A nanobody against the anti-RNA polymerase sigma 70 factor

The target was the anti-RNA polymerase sigma 70 factor of Gammaproteobacteria: MASTSPSATAQWQRIETLVQAWLDERQQLIVLLCTLQGVRGLSSREPQQKQLQQFCELLMDYISAGYFEVYRELVNEARHFHRENPALTHHILRQLDSSTDEALAFNADFENPGTCAELKAQLPQRISLLMQTLEERFALEDQLILSIHQQEPPLRQAMH

The starting binder was a nanobody, a single antibody domain: QWQLVESGGGLVQAGGSLRLSCTASGFTVSDYRMAWYRQTAGNEREWVAFITKGDGTAYAKSVKGRFTISRDNAKNTVYLQMNSLKPEDTAVYYCATLSFEIDDPDPLHWGQGTPVTVSS

Computed backbone of the complex, before any changes:
Amino acid sequence: MASTSPSATAQWQRIETLVQAWLDERQQLIVLLCTLQGVRGLSSREPQQKQLQQFCELLMDYISAGYFEVYRELVNEARHFHRENPALTHHILRQLDSSTDEALAFNADFENPGTCAELKAQLPQRISLLMQTLEERFALEDQLILSIHQQEPPLRQAMH
Amino acid sequence: QWQLVESGGGLVQAGGSLRLSCTASGFTVSDYRMAWYRQTAGNEREWVAFITKGDGTAYAKSVKGRFTISRDNAKNTVYLQMNSLKPEDTAVYYCATLSFEIDDPDPLHWGQGTPVTVSS
């Protein structure tokens, strides 16, 4: 009955809370991106620019929280509970680099109100490309979560 | 062996500027993602600025527009230019590399930190 360590359960729950909050940000990011994808059927350049700035802001929040909070805690969880797979972890995290650079390039072009007319005309195509890029990124991140963070707290450390 | 040494911290008045330096040895800074973190007393380290291998940069909301991360590959050094400093920026600042090499037991390598105090 009391086979679960309070410290291990508390740490698992903290990581679960961190991951869920981060995935909630991802959901908000997806909603904003879908809204921007539909803007050409709506209207008004002023609301579009504000929504674009909000998207770019949330995109950076999501990416930075990934690198500096979530991925680090997942790797530490894997070590703590002896679920390490360094080859898979390395592969996944290296594969994120190209989508990071693509997101930074998008923000450089679109986060500021002074974006030129040529770039604004490209926005529908750039949003579609970014959506595809982010879908690939999310799949890699989900693979990392599934390989490390089980849905139930560990009853105790499995092995030495 | 990999080392990161931060310098340039000190006491500065609010509204002032400092430039922090992070000199690397044992590896080439242009081959890795580099970051600055800071830590206030009683809190966990928080991310401040990030530079990619492709020179893309990103900043935490609290410092965006005031701080600039850059890299000088000839000196194997990463900088954090801090302008318009506020008392809330008071912290120990750490340089870090985010390594994902297979044989690396820790994906983050840290320096020892350089303290910054911003007085009002």
């Amino acid at each position: 009955m009391a086979s679960t360590s309070p410290s291990a359960t508390a740490q698992w729950q903290r990581i679960e809370t961190l991951v869920q909050a981060w995935l909630d940000e991802r959901q908000q990011l997806i909603v904003l991106l879908c809204t921007l994808q539909g803007v050409r059927g709506l209207s008004s350049r002023e609301p579009q620019q504000k929504q674009l700035q909000q998207f770019c802001e949330l995109l950076m929040d999501y990416i930075s929280a990934g690198y500096f909070e979530v991925y680090r805690e997942l790797v530490n969880e894997a070590r703590h509970f002896h679920r390490e797979n360094p080859a898979l972890t390395h592969h996944i995290l290296r594969q994120l680099d190209s989508s990071t650079d693509e997101a930074l390039a998008f923000n450089a072009d679109f986060e500021n109100p002074g974006t030129c007319a040529e770039l604004k005309a490209q926005l529908p195509q750039r949003i579609s490309l970014l959506m595809q890029t982010l879908e690939e990124r999310f799949a890699l991140e989900d693979q990392l979560i599934l390989s490390i963070h089980q849905q139930e707290p560990p009853l105790r450390q499995a092995m030495h | 062996q990999w080392q990161l040494v931060e310098s340039g911290g000190g006491l500065v008045q609010a509204g002032g500027s400092l430039r922090l330096s992070c000199t690397a040895s044992g590896f080439t800074v242009s081959d890795y993602r580099m970051a600055w973190y800071r830590q206030t007393a009683g809190n966990e380290r928080e991310w401040v600025a990030f530079i990619t291998k492709g020179d893309g940069t990103a900043y935490a909301k609290s410092v965006k527009g005031r701080f600039t991360i850059s890299r000088d590959n000839a000196k194997n050094t990463v900088y954090l230019q801090m302008n318009s400093l506020k008392p809330e920026d008071t912290a120990v600042y750490y340089c870090a590399t985010l390594s994902f090499e297979i044989d690396d037991p820790d994906p983050l390598h840290w320096g020892q930190g350089t303290p910054v105090t911003v007085s009002s």

The site lay across the target's helices. Target Met60, Tyr67, Phe68 and Leu93 offered hydrophobic surface, alongside acidic Asp97 and Asp101 and basic Arg72 and Arg79. The nanobody met it with its framework and its three binding loops, CDR1, CDR2 and CDR3. Numbering here runs sequentially along each chain and follows no antibody scheme.

Every structure and every effect on binding below came from a structure prediction model, so they are plausible estimates and not measurements. Each design was made by swapping binder residues in the best sequence so far, called the parent, and was compared with it.

The first design, Phe100→Leu + Ile102→Thr + Pro105→Tyr + Asp106→Glu, was predicted to bind worse. All four swaps lay in CDR3. Leucine still rested against target Tyr67 and Leu93, but the backbone hydrogen bonds with target His90 and Arg79 disappeared and the binder shifted. The loop probably lost its seating, though no single swap could be blamed.

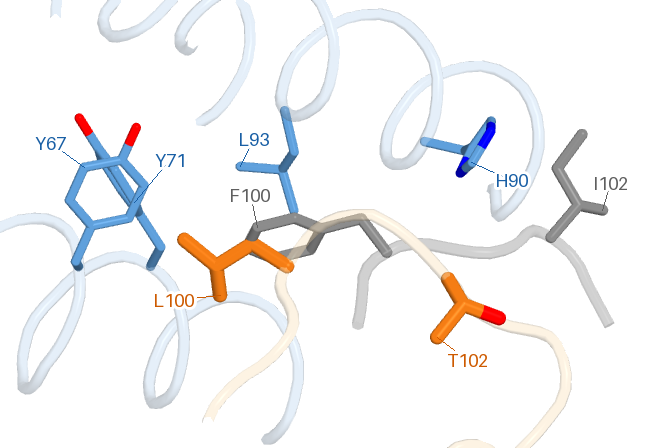
Phe100→Leu + Ile102→Thr, with old side chains in gray, new ones in orange, and target Tyr67, Tyr71, His90 and Leu93 in blue. Each close-up shows one of several predicted models, with close polar atoms joined by dashes; only those that persist from model to model count as bonds in the text.

Predicted affinity also fell with Arg33→Asn + Thr52→Tyr + Ala58→Asp + Glu101→Leu. Position 33, in CDR1, gave up its salt bridge to target Asp97. In CDR2, the tyrosine reached target Met60, Ile63 and Leu104, among others, but lacked threonine's hydrogen bond to target Asp101. The new aspartate bonded to target Ser64 while sitting close to the like charge of target Asp61. Repulsion and lost polar pairings may have outweighed the added packing.

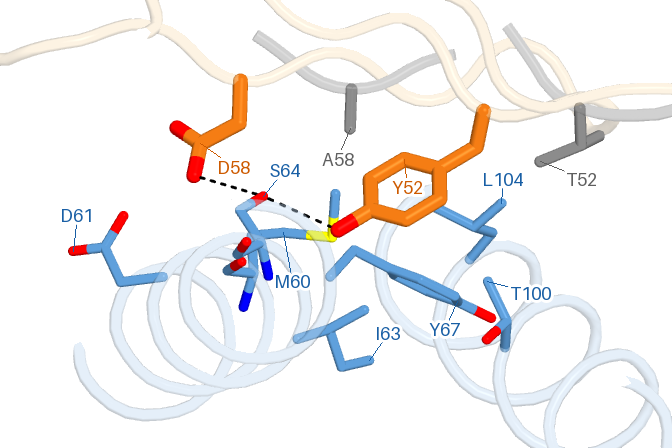
Thr52→Tyr + Ala58→Asp among target Met60, Asp61, Ile63, Ser64, Tyr67 and Leu104.

The single swap Phe50→Gln was expected to hurt. This CDR2 phenylalanine had lain against target Tyr67 and Phe68. Glutamine kept the latter contact and added a hydrogen bond to target Ser64. Burying an amide means stripping it of water, and that bond probably did not repay the cost in such hydrophobic surroundings.

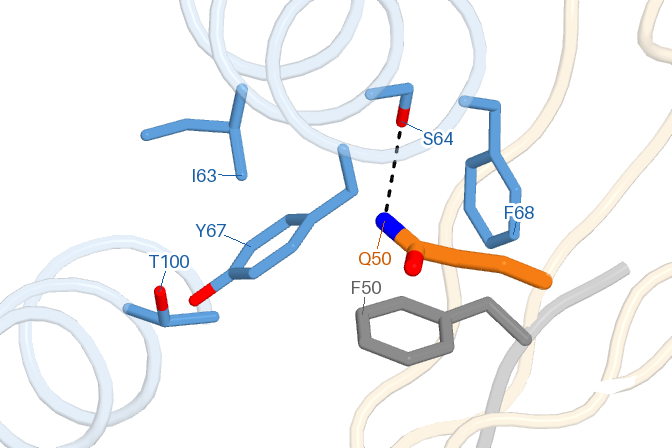
Phe50→Gln beside target Ser64, Tyr67 and Phe68.

Leu98→Tyr + Asp106→Gln + Leu108→Glu, all in CDR3, gave a large predicted loss. Position 98 moved from target Tyr67 to Phe68, a ring that binder Ala35 and Tyr37 no longer reached in the shifted pose. The glutamate lost leucine's contact with target Arg72 despite their opposite charges. The bulkier tyrosine may have disturbed the fit around target Phe68, but it was not tested alone.

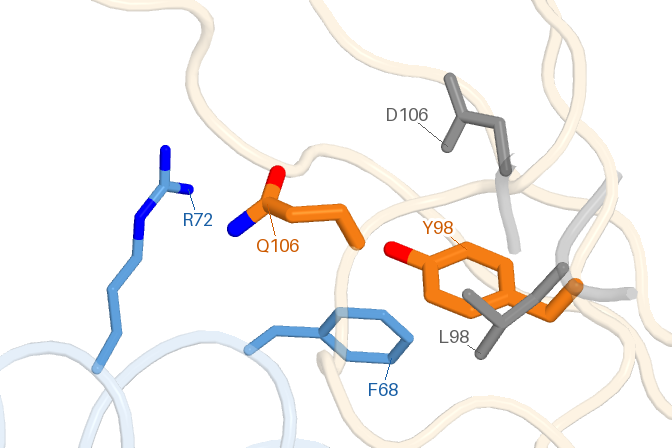
Leu98→Tyr + Asp106→Gln near target Phe68 and Arg72, with the old binder overlaid on the new pose.

With Phe50→Tyr + Ile102→Gln + Leu108→Trp, predicted affinity fell. The ring at 50 left target Tyr67 for Ser64 and Leu104, glutamine let go of target His90, and tryptophan added contact with target Tyr71. As the binder moved, its Ala35 and Pro107 parted from target Phe68 and Val75, respectively. The new contacts apparently did not make up for the old.

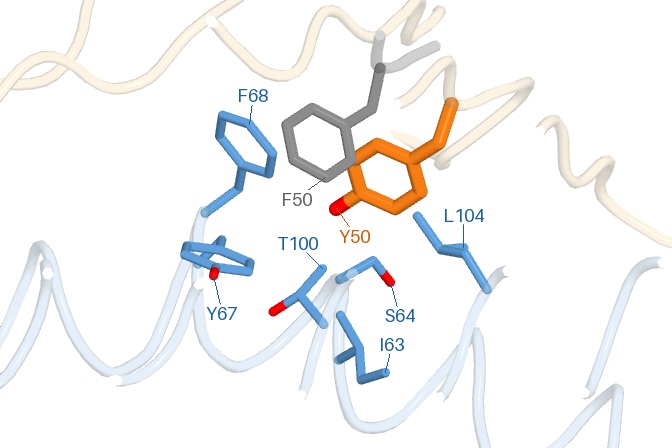
Phe50→Tyr with target Ser64, Tyr67, Phe68 and Leu104.

Arg33→Ser + Phe100→Thr + Asp104→Ser + Asp106→Asn left predicted binding about the same, and the parent stayed. The salt bridge to target Asp97 vanished, and positions 33 and 100 both withdrew from target Tyr67. In the adjusted pose, threonine met target Leu93 and Arg94, binder Trp47 hydrogen-bonded to target Asp61, and binder Phe50 reached target Leu104. These gains may have balanced the losses.

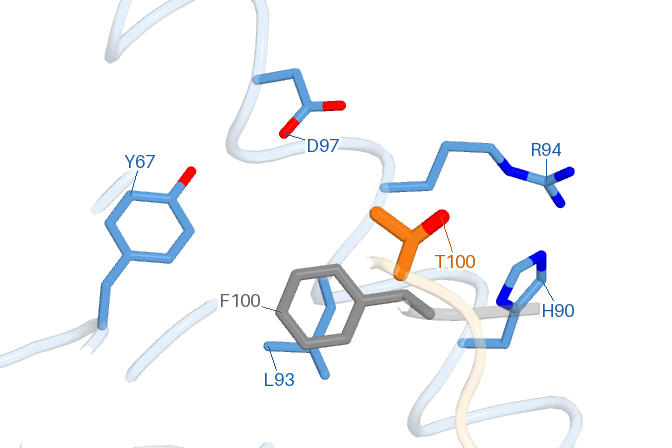
Phe100→Thr near target Tyr67, His90, Leu93 and Arg94.

Thr52→Arg alone was predicted to bind far worse. Threonine had hydrogen-bonded to target Asp101, so a positive charge might have seemed a natural partner. However, the variant could not be placed reliably on the target, leaving no new contacts to interpret. One possibility is that this spot suits a short polar side chain better than a long one.

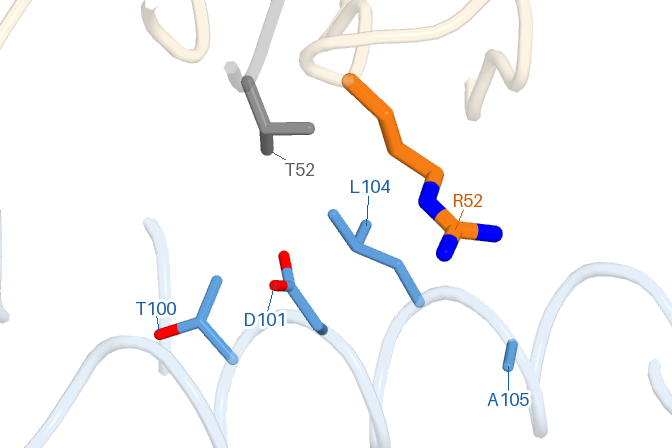
Thr52→Arg with target Thr100, Asp101, Leu104 and Ala105.

Phe50→Val + Glu101→His + Asp106→Gln made little predicted difference and was not kept. Valine touched target Leu104 in place of Tyr67 and Phe68, while the other two positions had hardly engaged the target to begin with. The pose shifted, and binder Arg33 gained a salt bridge to target Asp101. A smaller hydrophobic residue thus seemed tolerable at 50, at least in this combination.

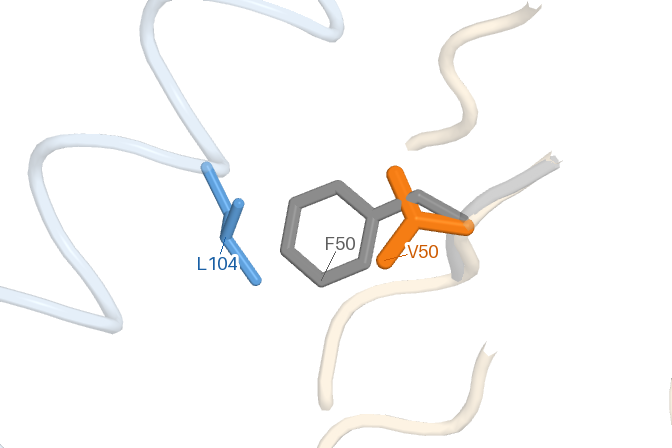
Phe50→Val beside target Leu104, with the old binder overlaid on the new pose.

Arg33→Phe + Thr52→Lys + Gly56→Val + Leu108→Gln brought a predicted loss. Locally, each swap looked attractive: phenylalanine met target Tyr67 and Phe68, lysine formed salt bridges with target Asp97 and Asp101, valine reached target Leu104, and glutamine bonded to the target backbone. Against this, the salt bridge from position 33 was gone, and binder Phe50 lost both its aromatic partners. The contacts did not clearly explain the net result.

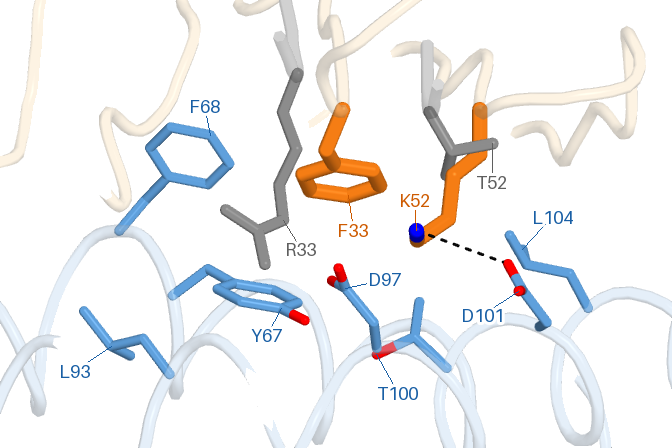
Thr52→Lys + Arg33→Phe among target Tyr67, Phe68, Asp97 and Asp101.

On its own, Asp106→Leu lowered predicted affinity. Both side chains only grazed target Arg79, but neighboring binder Pro105 lost its backbone hydrogen bond to that arginine, and binder Lys61 drew away from target Glu57. A greasy residue probably suited this basic edge of the site less well than a polar one.

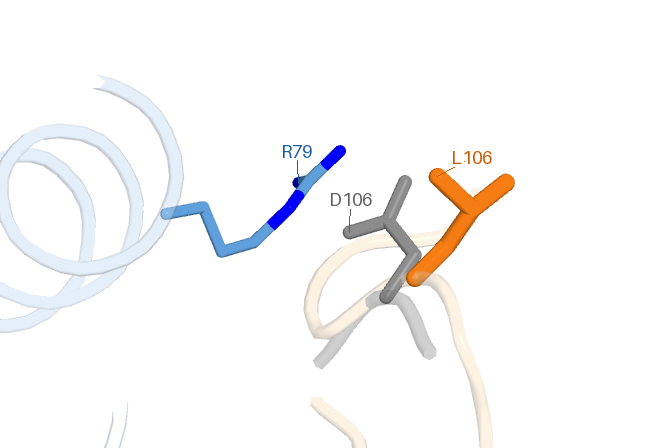
Asp106→Leu next to target Arg79.

Ala35→Pro + Phe100→Ser + Ile102→Leu was expected to hurt binding. Proline preserved the CDR1 contact with target Phe68, but the binder adopted a different pose, in which the new leucine took over target Tyr67 and Leu93 from position 100. This suggested that the patch favored a hydrophobic partner, which serine could not supply.

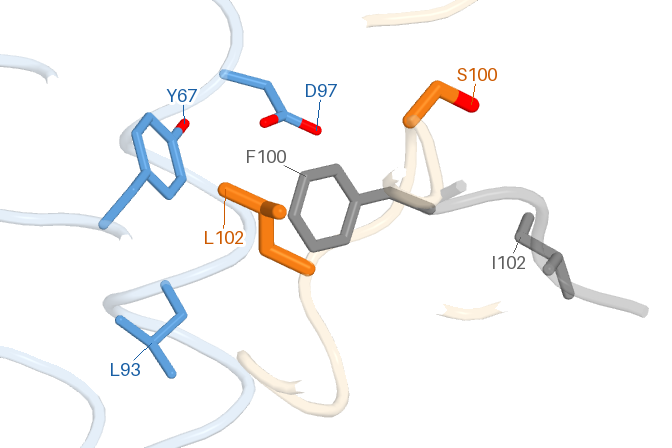
Ile102→Leu + Phe100→Ser near target Tyr67, Leu93 and Asp97, with the old binder overlaid on the new pose.

Ala58→Gly + Ser99→Asp + Ile102→Gly raised predicted affinity and became the parent. Position 58 loosened its contact with target Met60, position 99 had no lasting partner before or after, and position 102 exchanged packing against target His90 for a backbone hydrogen bond. The binder shifted, bringing its Phe50 onto target Met60 and Leu104 and its Phe100 onto target Arg72. Removing the methyl group at 58 may have made room, though this design did not separate the swaps.

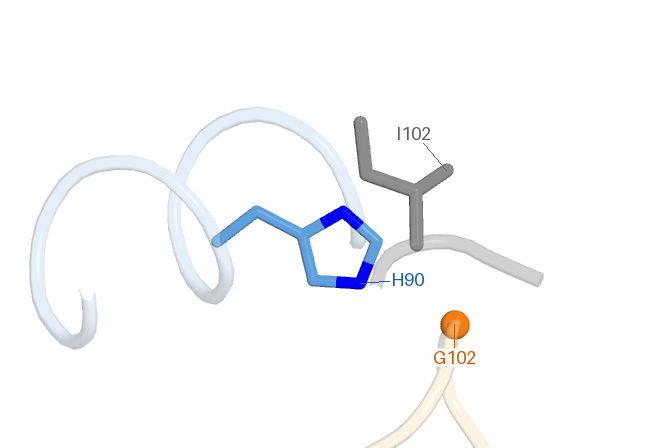
Ile102→Gly beside target His90.

The reversal Gly102→Ile gave a further predicted gain and was carried forward. Isoleucine lost the bond to target His90 and found no stable contact of its own. Elsewhere, binder Asp103 moved away from the like charge of target Glu84, and binder Lys61 paired with target Asp61, perhaps outweighing a lost salt bridge between binder Asp104 and target Arg79. The new parent differed from the start only by Ala58→Gly + Ser99→Asp, so that pair accounted for the predicted improvement so far.

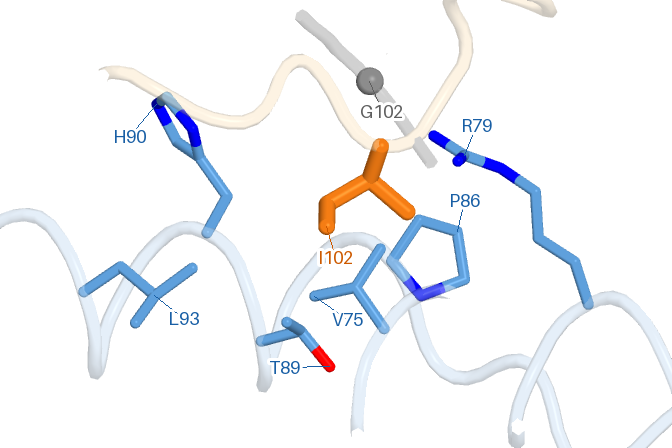
Gly102→Ile with target Arg79, Pro86, Thr89 and His90.

Predicted affinity fell sharply with Arg33→Leu + Phe50→Tyr + Phe100→Glu + Ile102→Thr. In the parent, binder Phe100 nestled among target Tyr71, Arg72, Val75 and Leu93, and binder Arg33 paired with target Asp97. Putting a carboxylate in that largely hydrophobic pocket may have been costly, but no dependable pose emerged to show which swap mattered.

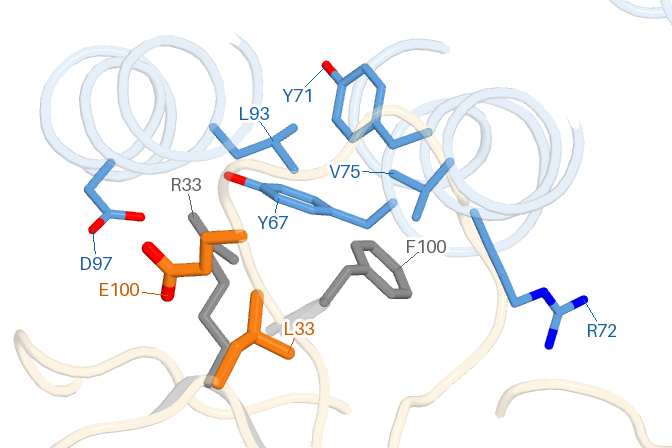
Phe100→Glu + Arg33→Leu overlaid on the parent's pose, with target Tyr67, Tyr71, Val75, Leu93 and Asp97.

Arg33→Met + Phe100→Trp + Ile102→Gly + Asp104→Trp was predicted to bind better and became the parent. Methionine gave up the salt bridge to target Asp97 but lay against both target Tyr67 and Phe68. The tryptophan at 100 occupied phenylalanine's pocket with a larger ring system. The binder backbone at 100, 102 and 104 now hydrogen-bonded to target Arg79, and binder Asp106 formed a salt bridge with target Arg72. Glycine's flexibility may have helped the loop wrap around target Arg79, but the credit belonged to the four swaps together.

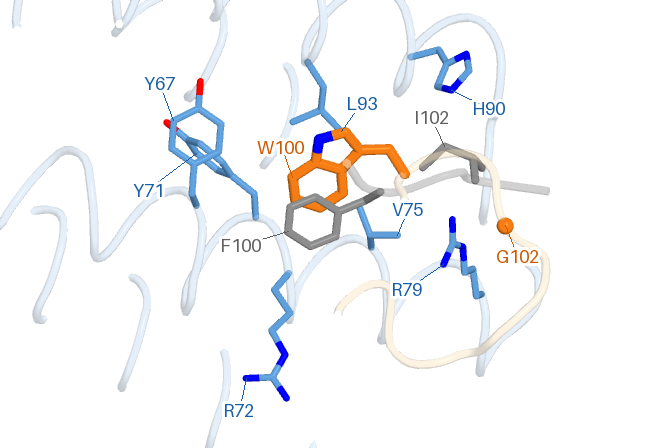
Phe100→Trp + Ile102→Gly among target Tyr71, Arg72, Val75, Arg79 and Leu93.

Gly58→Ala + Trp100→Phe + Gly102→Leu left predicted affinity essentially unchanged, so the parent was retained. Alanine regained contact with target Met60, phenylalanine kept only target Val75, and positions 100 and 102 lost their bonds to target Arg79. Binder Lys61 recovered its salt bridge to target Asp61, but the contacts did not readily explain why so much could be given up. None of the three replaced residues appeared indispensable.

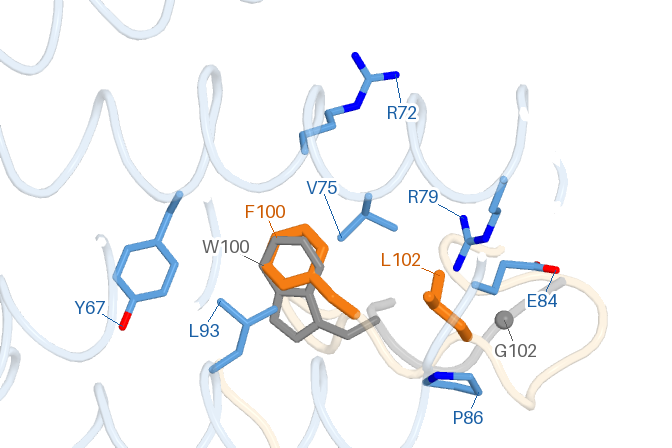
Trp100→Phe + Gly102→Leu near target Arg72, Val75, Arg79 and Leu93.

The best design overall, predicted to bind far better than the start, carried Arg33→Met + Ala58→Gly + Ser99→Asp + Phe100→Trp + Ile102→Gly + Asp104→Trp: QWQLVESGGGLVQAGGSLRLSCTASGFTVSDYMMAWYRQTAGNEREWVAFITKGDGTGYAKSVKGRFTISRDNAKNTVYLQMNSLKPEDTAVYYCATLDWEGDWPDPLHWGQGTPVTVSS

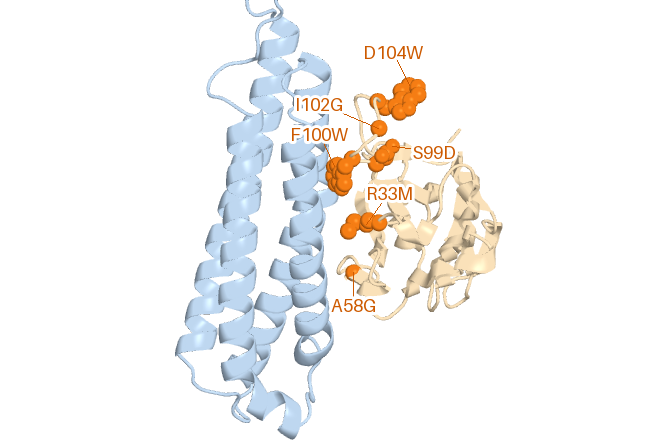
The final complex, with the target in pale blue, the binder in pale orange, and side chains that differ from the start as orange spheres.

The predictions favored a hydrophobic cover over target Met60, Tyr67, Phe68 and Leu104, supplied by binder Met33, Ala35, Tyr37, Trp47, Phe50 and Leu98. In the final pose they also favored an aromatic residue at binder position 100, facing target Tyr71, Val75 and Leu93. Polar contacts surrounded this core: binder Thr52 and Lys53 met target Asp101 and Asp97, binder Lys61 and Lys64 met target Glu57 and Glu111, binder Asp106 met target Arg72, and the CDR3 backbone held target Arg79. Binder Gly58 and Asp99 were predicted to help as a pair, while the preference at 102 depended on its neighbors.

The clearest things to avoid, each isolated by a single swap, were glutamine at binder position 50, arginine at 52 and leucine at 106. The predictions thus leaned toward a nonpolar residue at 50, a small polar one at 52 and a polar or acidic one at 106. Combinations containing tyrosine at 98 or glutamate at 100 also gave large predicted losses, though neither residue was tested alone.